Designing a minibinder against a YdhG-like domain-containing protein

The target is a YdhG-like domain-containing protein from Actinomycetes.

Target sequence: MTAAAKPATIDEYIARLDEPAAARMRELRAVARETVPEADEAMKWGAPAFVHPRGTILFVCSAHRRHANVTFTPSTREAFAEELAAFETGKGSVKLPYVAPVPVPLLRRMITHRLREFEDEGVNWM

Starting binder sequence: STAADRRRYQETFEVYLGHIGDETEPSVDNFAQMLQQALPLSRRRAVRIARRLVRRYLRRKRAAQ

Predicted starting complex, target first:
Amino acid sequence: MTAAAKPATIDEYIARLDEPAAARMRELRAVARETVPEADEAMKWGAPAFVHPRGTILFVCSAHRRHANVTFTPSTREAFAEELAAFETGKGSVKLPYVAPVPVPLLRRMITHRLREFEDEGVNWM
Amino acid sequence: STAADRRRYQETFEVYLGHIGDETEPSVDNFAQMLQQALPLSRRRAVRIARRLVRRYLRRKRAAQ
Repeated sequence: MTAAAKPATIDEYIARLDEPAAARMRELRAVARETVPEADEAMKWGAPAFVHPRGTILFVCSAHRRHANVTFTPSTREAFAEELAAFETGKGSVKLPYVAPVPVPLLRRMITHRLREFEDEGVNWM
Repeated sequence: STAADRRRYQETFEVYLGHIGDETEPSVDNFAQMLQQALPLSRRRAVRIARRLVRRYLRRKRAAQ
């Protein structure tokens, strides 16, 4: 078996994951598709990305051992600081432990905020 | 580059580190890709910046052990 090439598609990325990571990533992809059906799917920085038709990255998801990360612009993450108080966060990221449900309404609002900051205010990735 | 540019490079690196998590070592190529998404940089320049920041981070991490 040759050394594994980087996955070229979100399907390939998910296919390499064990559960519960694979299910979590499918769930996050479904939220993205529902919230921004016009977004293109891509691989960015080694992980699934959802890209505006005009080319800016909206957000990225990555699978880790005990949680997924969803990574937004710092401006989007900061806009939800109070609502994210119970979550572990980074500068642009939110950890979503596999043992807890995805906070779908909150995530949808964050995705929508990121979309609006690009379309209405011209905020590109970062 | 200006001080504002260097600040943007470092902020972008912090976002990248959050993205990959504590258990994944940073990749120069992947971080260079993020730099190019965030800033108007050529690939060659983005790779040079990424190499410098990743090397510095790894040196500091080893020294703290």

All structures and binding outcomes here are computational predictions, and none has been measured.

The first candidate changes asparagine 30 to leucine and glutamine 33 to arginine, both in the binder's second helix. Once these replacements are introduced, the predicted interaction weakens greatly relative to the reference, meaning the best design so far, which for now is the starting binder. Leu30 rests against target Trp45, as Asn30 does. Gln33, however, both lies against Trp45 and hydrogen bonds to its backbone, whereas Arg33 finds no lasting partner. That loss is a likely cause, though the pairing prevents assigning blame. Neither replacement is kept.

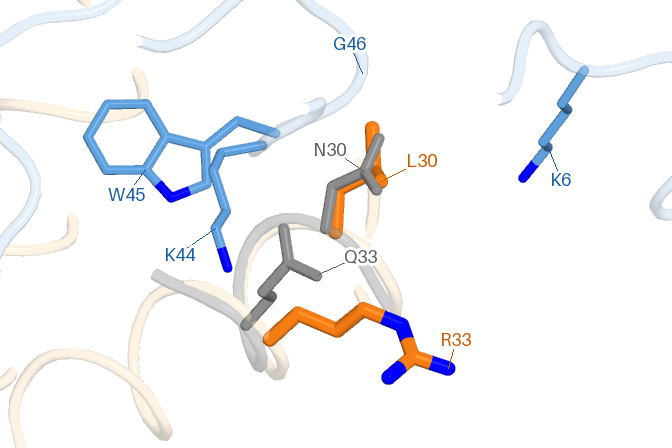
Asparagine 30 to leucine and glutamine 33 to arginine near target Lys44 and Trp45, with old side chains gray, new ones orange and target residues blue. The close-ups each come from a single predicted structure, whose polar contacts are dashed; the description keeps to bonds found in a majority of the models.

The next candidate combines arginine 8 to methionine in the binder's first helix with methionine 34 to phenylalanine in the second. Its predicted affinity decreases. Met8 settles against target Met126, which Arg8 only grazes, and Phe34 retains the contact with target Trp45. Nearby, binder Asn30 loses touch with Trp45, and the hydrogen bond to that residue's backbone passes from binder Gln33 to Gln37. Binder Val15 also leaves target Met126. The new ring may disturb its neighbours, but neither replacement is isolated here, and both are dropped.

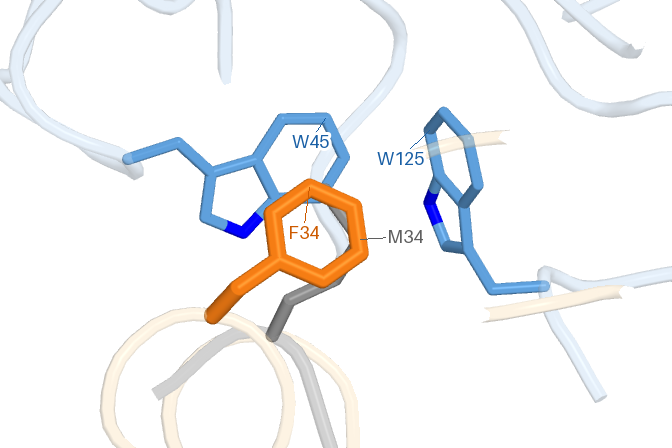
Methionine 34 to phenylalanine, with target Trp45 and Trp125.

Glutamate 23 to arginine, in a binder loop, comes together with glutamine 33 to asparagine. Against the reference, modelled binding is weaker. Glu23 forms a salt bridge with target Arg65, while Arg23 puts a positive charge beside it. Asn33, one carbon shorter than glutamine, hardly reaches target Trp45 and lacks the bond to its backbone. Charge repulsion and lost reach could each contribute, and the reference stays as it is.

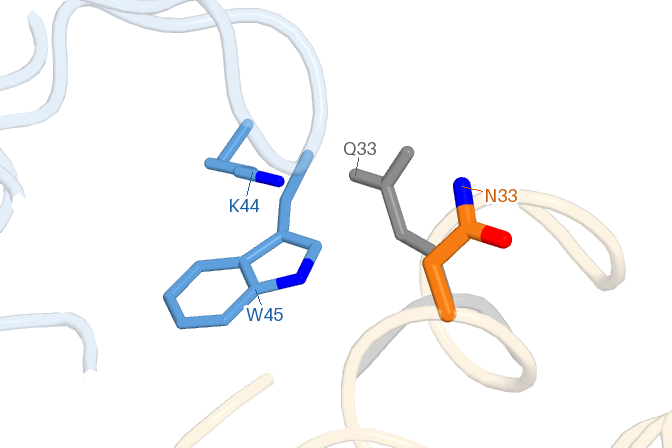
Glutamine 33 to asparagine, with target Lys44 and Trp45.

Changing glutamine 37 to isoleucine, in the binder's second helix, is predicted to disfavor binding. Gln37 sits against target Ile57, and Ile37 extends this contact to target Trp45 and Trp125. Elsewhere, binder His19 loses its hydrogen bond to the target's Trp45 backbone. The added hydrophobic contact apparently does not make up for what is disturbed, so the replacement is discarded.

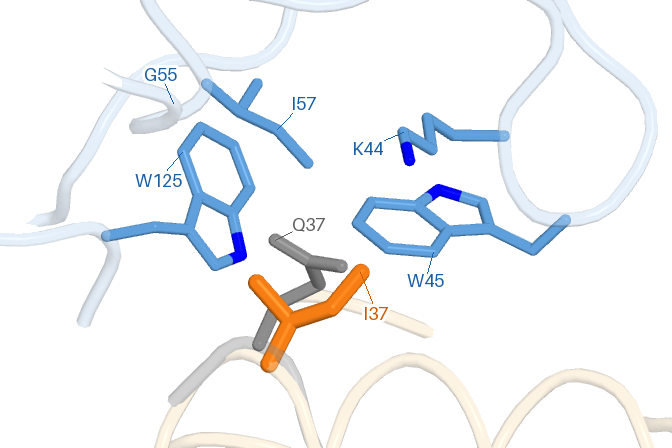
Glutamine 37 to isoleucine among target Trp45, Ile57 and Trp125.

With valine 15 to glutamine in the binder's first helix, the computed binding advantage goes to the reference. Val15 nestles against target Pro74, Lys91 and Met126. Gln15 keeps Pro74, reaches target Trp125 and hydrogen bonds to the backbone of target Phe72, but gives up Lys91 and Met126. Binder Glu14 also parts from Lys91. Despite some contacts gained elsewhere, a compact nonpolar side chain seems to suit this spot better, and valine stays.

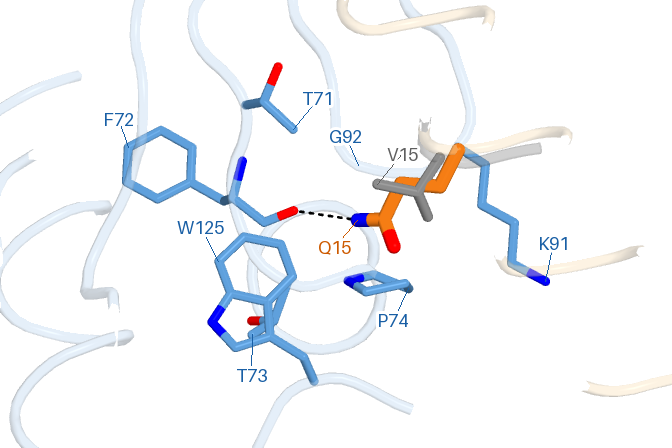
Valine 15 to glutamine, with target Phe72, Pro74, Lys91 and Trp125.

The candidate changing glutamate 14 to arginine, also in the first helix, is expected to bind more strongly than the reference. Both side chains lie against target Lys91, so the direct contact does not explain the gain, and charge alone would suggest the opposite result. The benefit may be indirect: binder His19 now meets target Val60, binder Glu23 hydrogen bonds to the backbone of target Arg65, and binder Gln37 bonds to target Thr56, although binder Val15 leaves target Met126. This candidate becomes the reference.

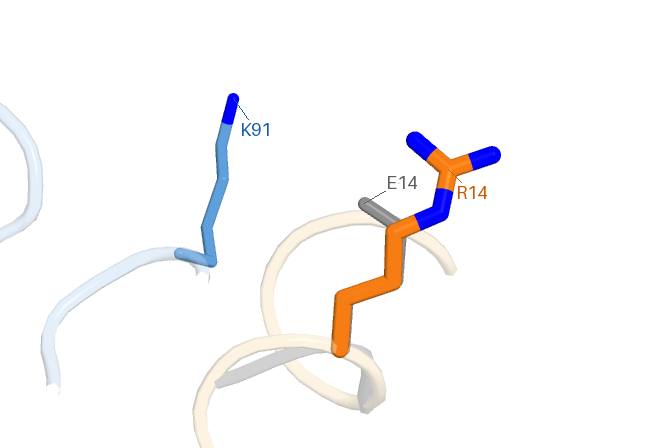
Glutamate 14 to arginine beside target Lys91.

Once glutamate 11 to alanine is introduced in the binder's first helix, the predicted interaction persists about unaltered. In the reference, Glu11 forms a salt bridge with target Lys91 and leans on target Met126, while Ala11 scarcely reaches either. Binder Arg14 also ends up near the like-charged Lys91. The salt bridge seems to add little overall, as is common when water competes for charged groups. The reference retains Glu11.

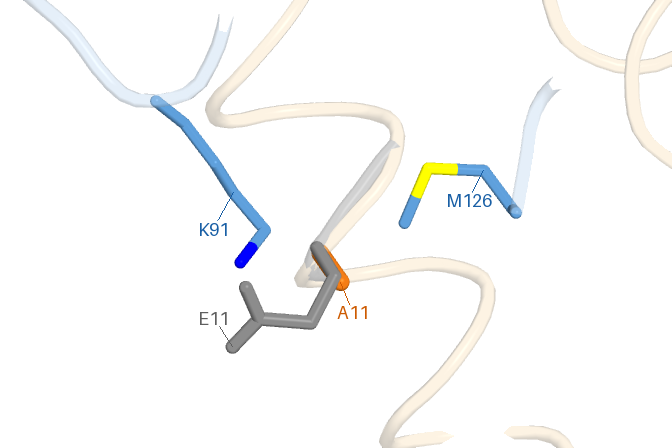
Glutamate 11 to alanine, with target Lys91 and Met126.

Another candidate pairs threonine 12 to valine in the binder's first helix with glutamine 37 to aspartate in the second. Its computed affinity increases. Val12 gives up the contact Thr12 has with target Met126, which binder Arg8 now meets. Gln37 touches target Trp45, Ile57 and Trp125 and bonds to target Thr56, whereas the shorter Asp37 keeps Ile57 and hydrogen bonds to Trp45. A carboxylate is a good hydrogen bond acceptor, making this a plausible source of the gain, but neither replacement is tested alone. Both are carried into the new reference.

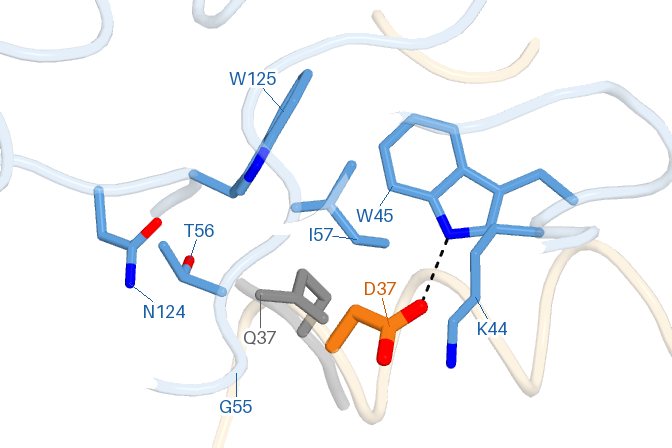
Glutamine 37 to aspartate, with target Trp45, Thr56, Ile57 and Trp125.

For arginine 8 to isoleucine, in the binder's first helix, predicted binding is roughly equivalent to that of the reference. Arg8 lies along target Met126, and the shorter, branched Ile8 only brushes it. This contact therefore appears to matter little, and the replacement is not adopted.

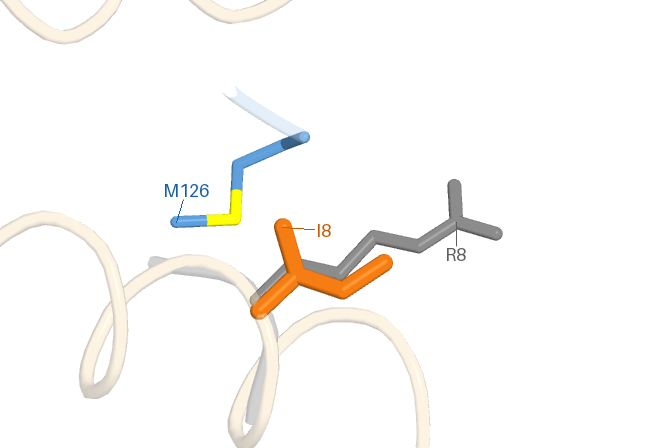
Arginine 8 to isoleucine beside target Met126.

Glutamine 33 to arginine, now alone in the binder's second helix, disfavors binding in the model. Gln33 fits against target Lys44 and Trp45 and hydrogen bonds to the Trp45 backbone. Arg33 makes only glancing contact with Trp45, and binder Arg8 slips off target Met126. Since neither arginine nor asparagine reproduces the backbone bond, glutamine probably offers a suitable combination of length and polar group. It stays in place.

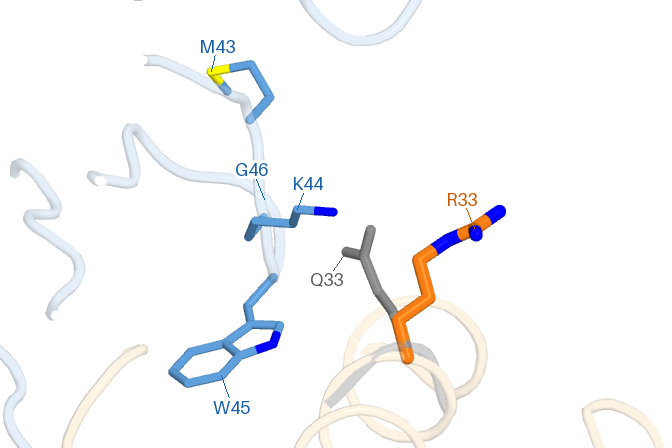
Glutamine 33 to arginine, with target Lys44, Trp45 and Gly46.

When glutamate 23 to leucine in the binder's loop is compared with the reference, the predicted advantage lies with the reference. Glu23 hydrogen bonds to the backbone of target Arg65. The leucine side chain cannot do this and finds no stable contact in exchange. Binder Arg14 gains contact with target Lys91, apparently too little to compensate, and the candidate is set aside.

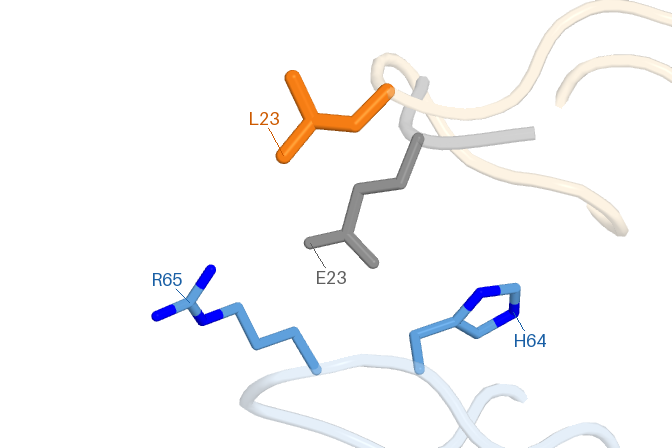
Glutamate 23 to leucine near target His64 and Arg65.

The candidate changing glutamate 23 to alanine is expected to show weaker binding than the reference. Ala23 likewise loses the bond to target Arg65, and binder His19 separates from target Val60. Binder Arg8 and Val15 gain contacts with target Met126, and binder Asp37 forms a salt bridge with target Lys44, without rescuing the design. Because small and large nonpolar residues both fall short, the missing carboxylate is a likelier cause than bulk. Glu23 is retained.

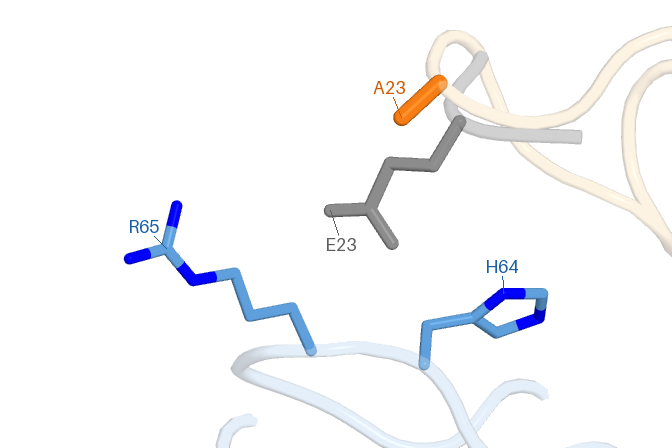
Glutamate 23 to alanine near target His64 and Arg65.

Once methionine 34 to phenylalanine is introduced by itself in the second helix, the modelled interaction weakens. Met34 touches target Trp45 and Trp125, while Phe34 touches only Trp45. Binder Asn30 and Gln33 both lose their hold on Trp45, including the Gln33 bond to its backbone, although binder Glu11, Arg14 and Asp37 gain contacts. As in the earlier pairing, a rigid ring seems to unsettle neighbours that flexible methionine accommodates. The reference is unchanged.

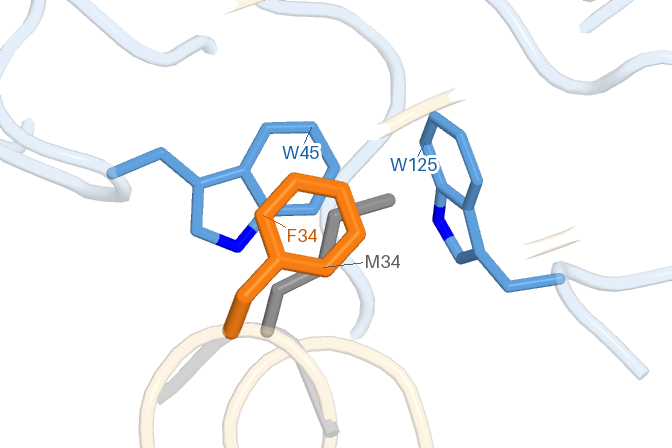
Methionine 34 to phenylalanine beside target Trp45 and Trp125.

With methionine 34 to tryptophan at the same binder position, predicted affinity decreases sharply. Trp34 touches both target Trp45 and Trp125, just as methionine does, yet binder Gln33 again loses its packing and hydrogen bond with Trp45. Reaching both target tryptophans is thus not enough, and the larger ring probably crowds the site further. Methionine stays.

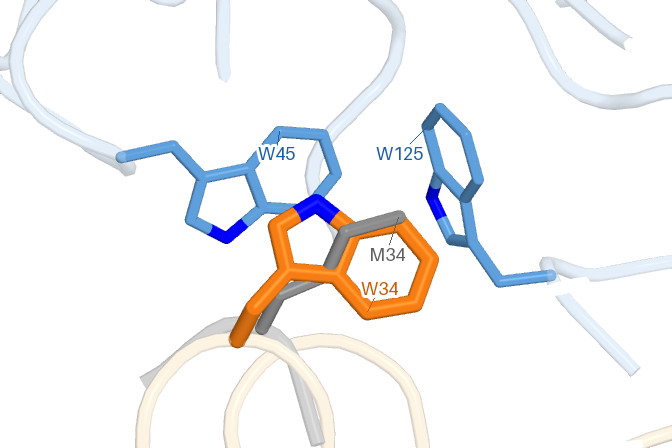
Methionine 34 to tryptophan beside target Trp45 and Trp125.

Aspartate 29 to glutamate, in the binder's second helix, gives computed binding about equivalent to that of the reference. Asp29 hardly reaches target Lys6, while the longer Glu29 forms a salt bridge with it. Meanwhile, binder Arg8 loses contact with target Met126. The new charge pair brings no evident net benefit and is not carried forward.

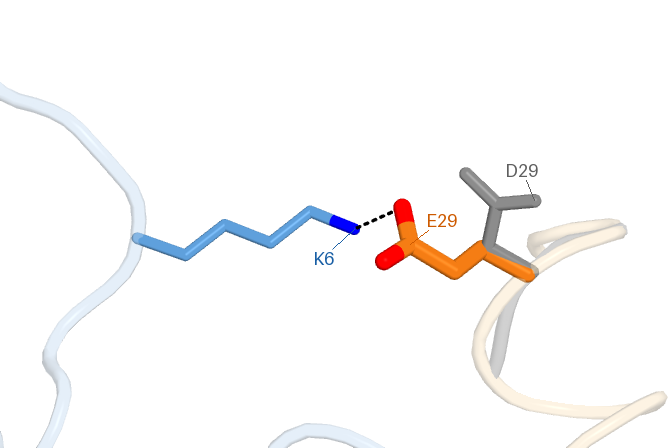
Aspartate 29 to glutamate beside target Lys6.

Changing histidine 19 to methionine, in the binder's first helix, is predicted to favor binding. His19 sits among target Trp45, Val60 and Thr71 and hydrogen bonds to the Trp45 backbone. Met19 gives up that bond but keeps the same packing partners, along with the bonds from its own backbone to target Ser62, His64 and Asn69. Binder Asp37 also comes to rest against Trp45. A flexible nonpolar side chain may fit these largely hydrophobic surroundings better and cost less to remove from water. This candidate becomes the reference.

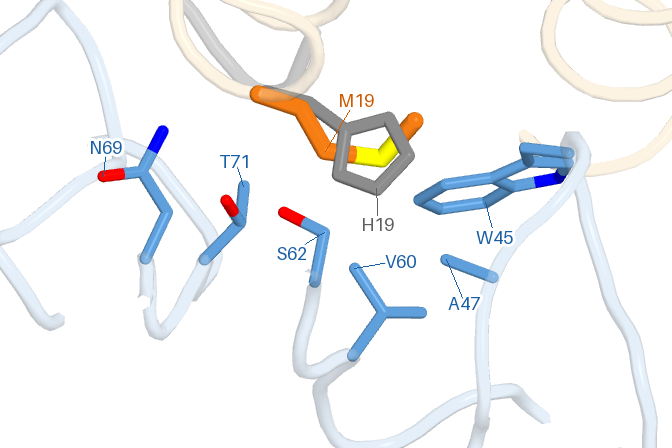
Histidine 19 to methionine, with target Trp45, Val60, Ser62, Asn69 and Thr71.

The best design overall carries threonine 12 to valine, glutamate 14 to arginine, histidine 19 to methionine and glutamine 37 to aspartate. Its predicted binding is far better than that of the starting binder, and its interface is modelled with confidence.

Final binder sequence: STAADRRRYQEVFRVYLGMIGDETEPSVDNFAQMLQDALPLSRRRAVRIARRLVRRYLRRKRAAQ

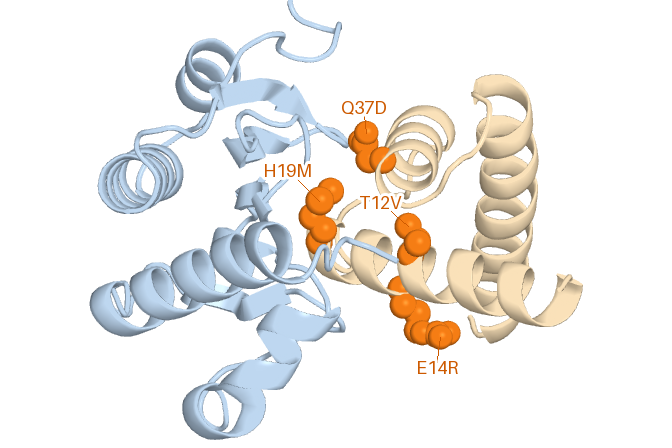
The whole final complex, with the target pale blue, the binder pale orange and side chains that differ from the start as orange spheres.

The predictions favor a binder that surrounds target Trp45 without crowding it. On the binder, this means flexible methionines at positions 19 and 34, glutamine at 33, and a backbone at positions 18 to 20 placed to hydrogen bond with target Ser62, His64 and Asn69. They also favor compact, nonpolar valine at 15 against target Pro74, and aspartate at 37, with the caveat that its gain is shared with valine at 12. Arginine is preferred to glutamate at 14 for reasons the direct contacts leave open. Glutamate at 23 outperforms the alternatives tried, although its contact with target Arg65 is not a steady feature of the final model.

The predictions argue against aromatic rings at binder position 34, arginine at 33, glutamine at 15, isoleucine at 37 and removal of the carboxylate at 23. Binder positions 8, 11 and 29 tolerate the single replacements tried there, and neither losing the salt bridge to target Lys91 nor adding one to target Lys6 makes much difference to predicted binding.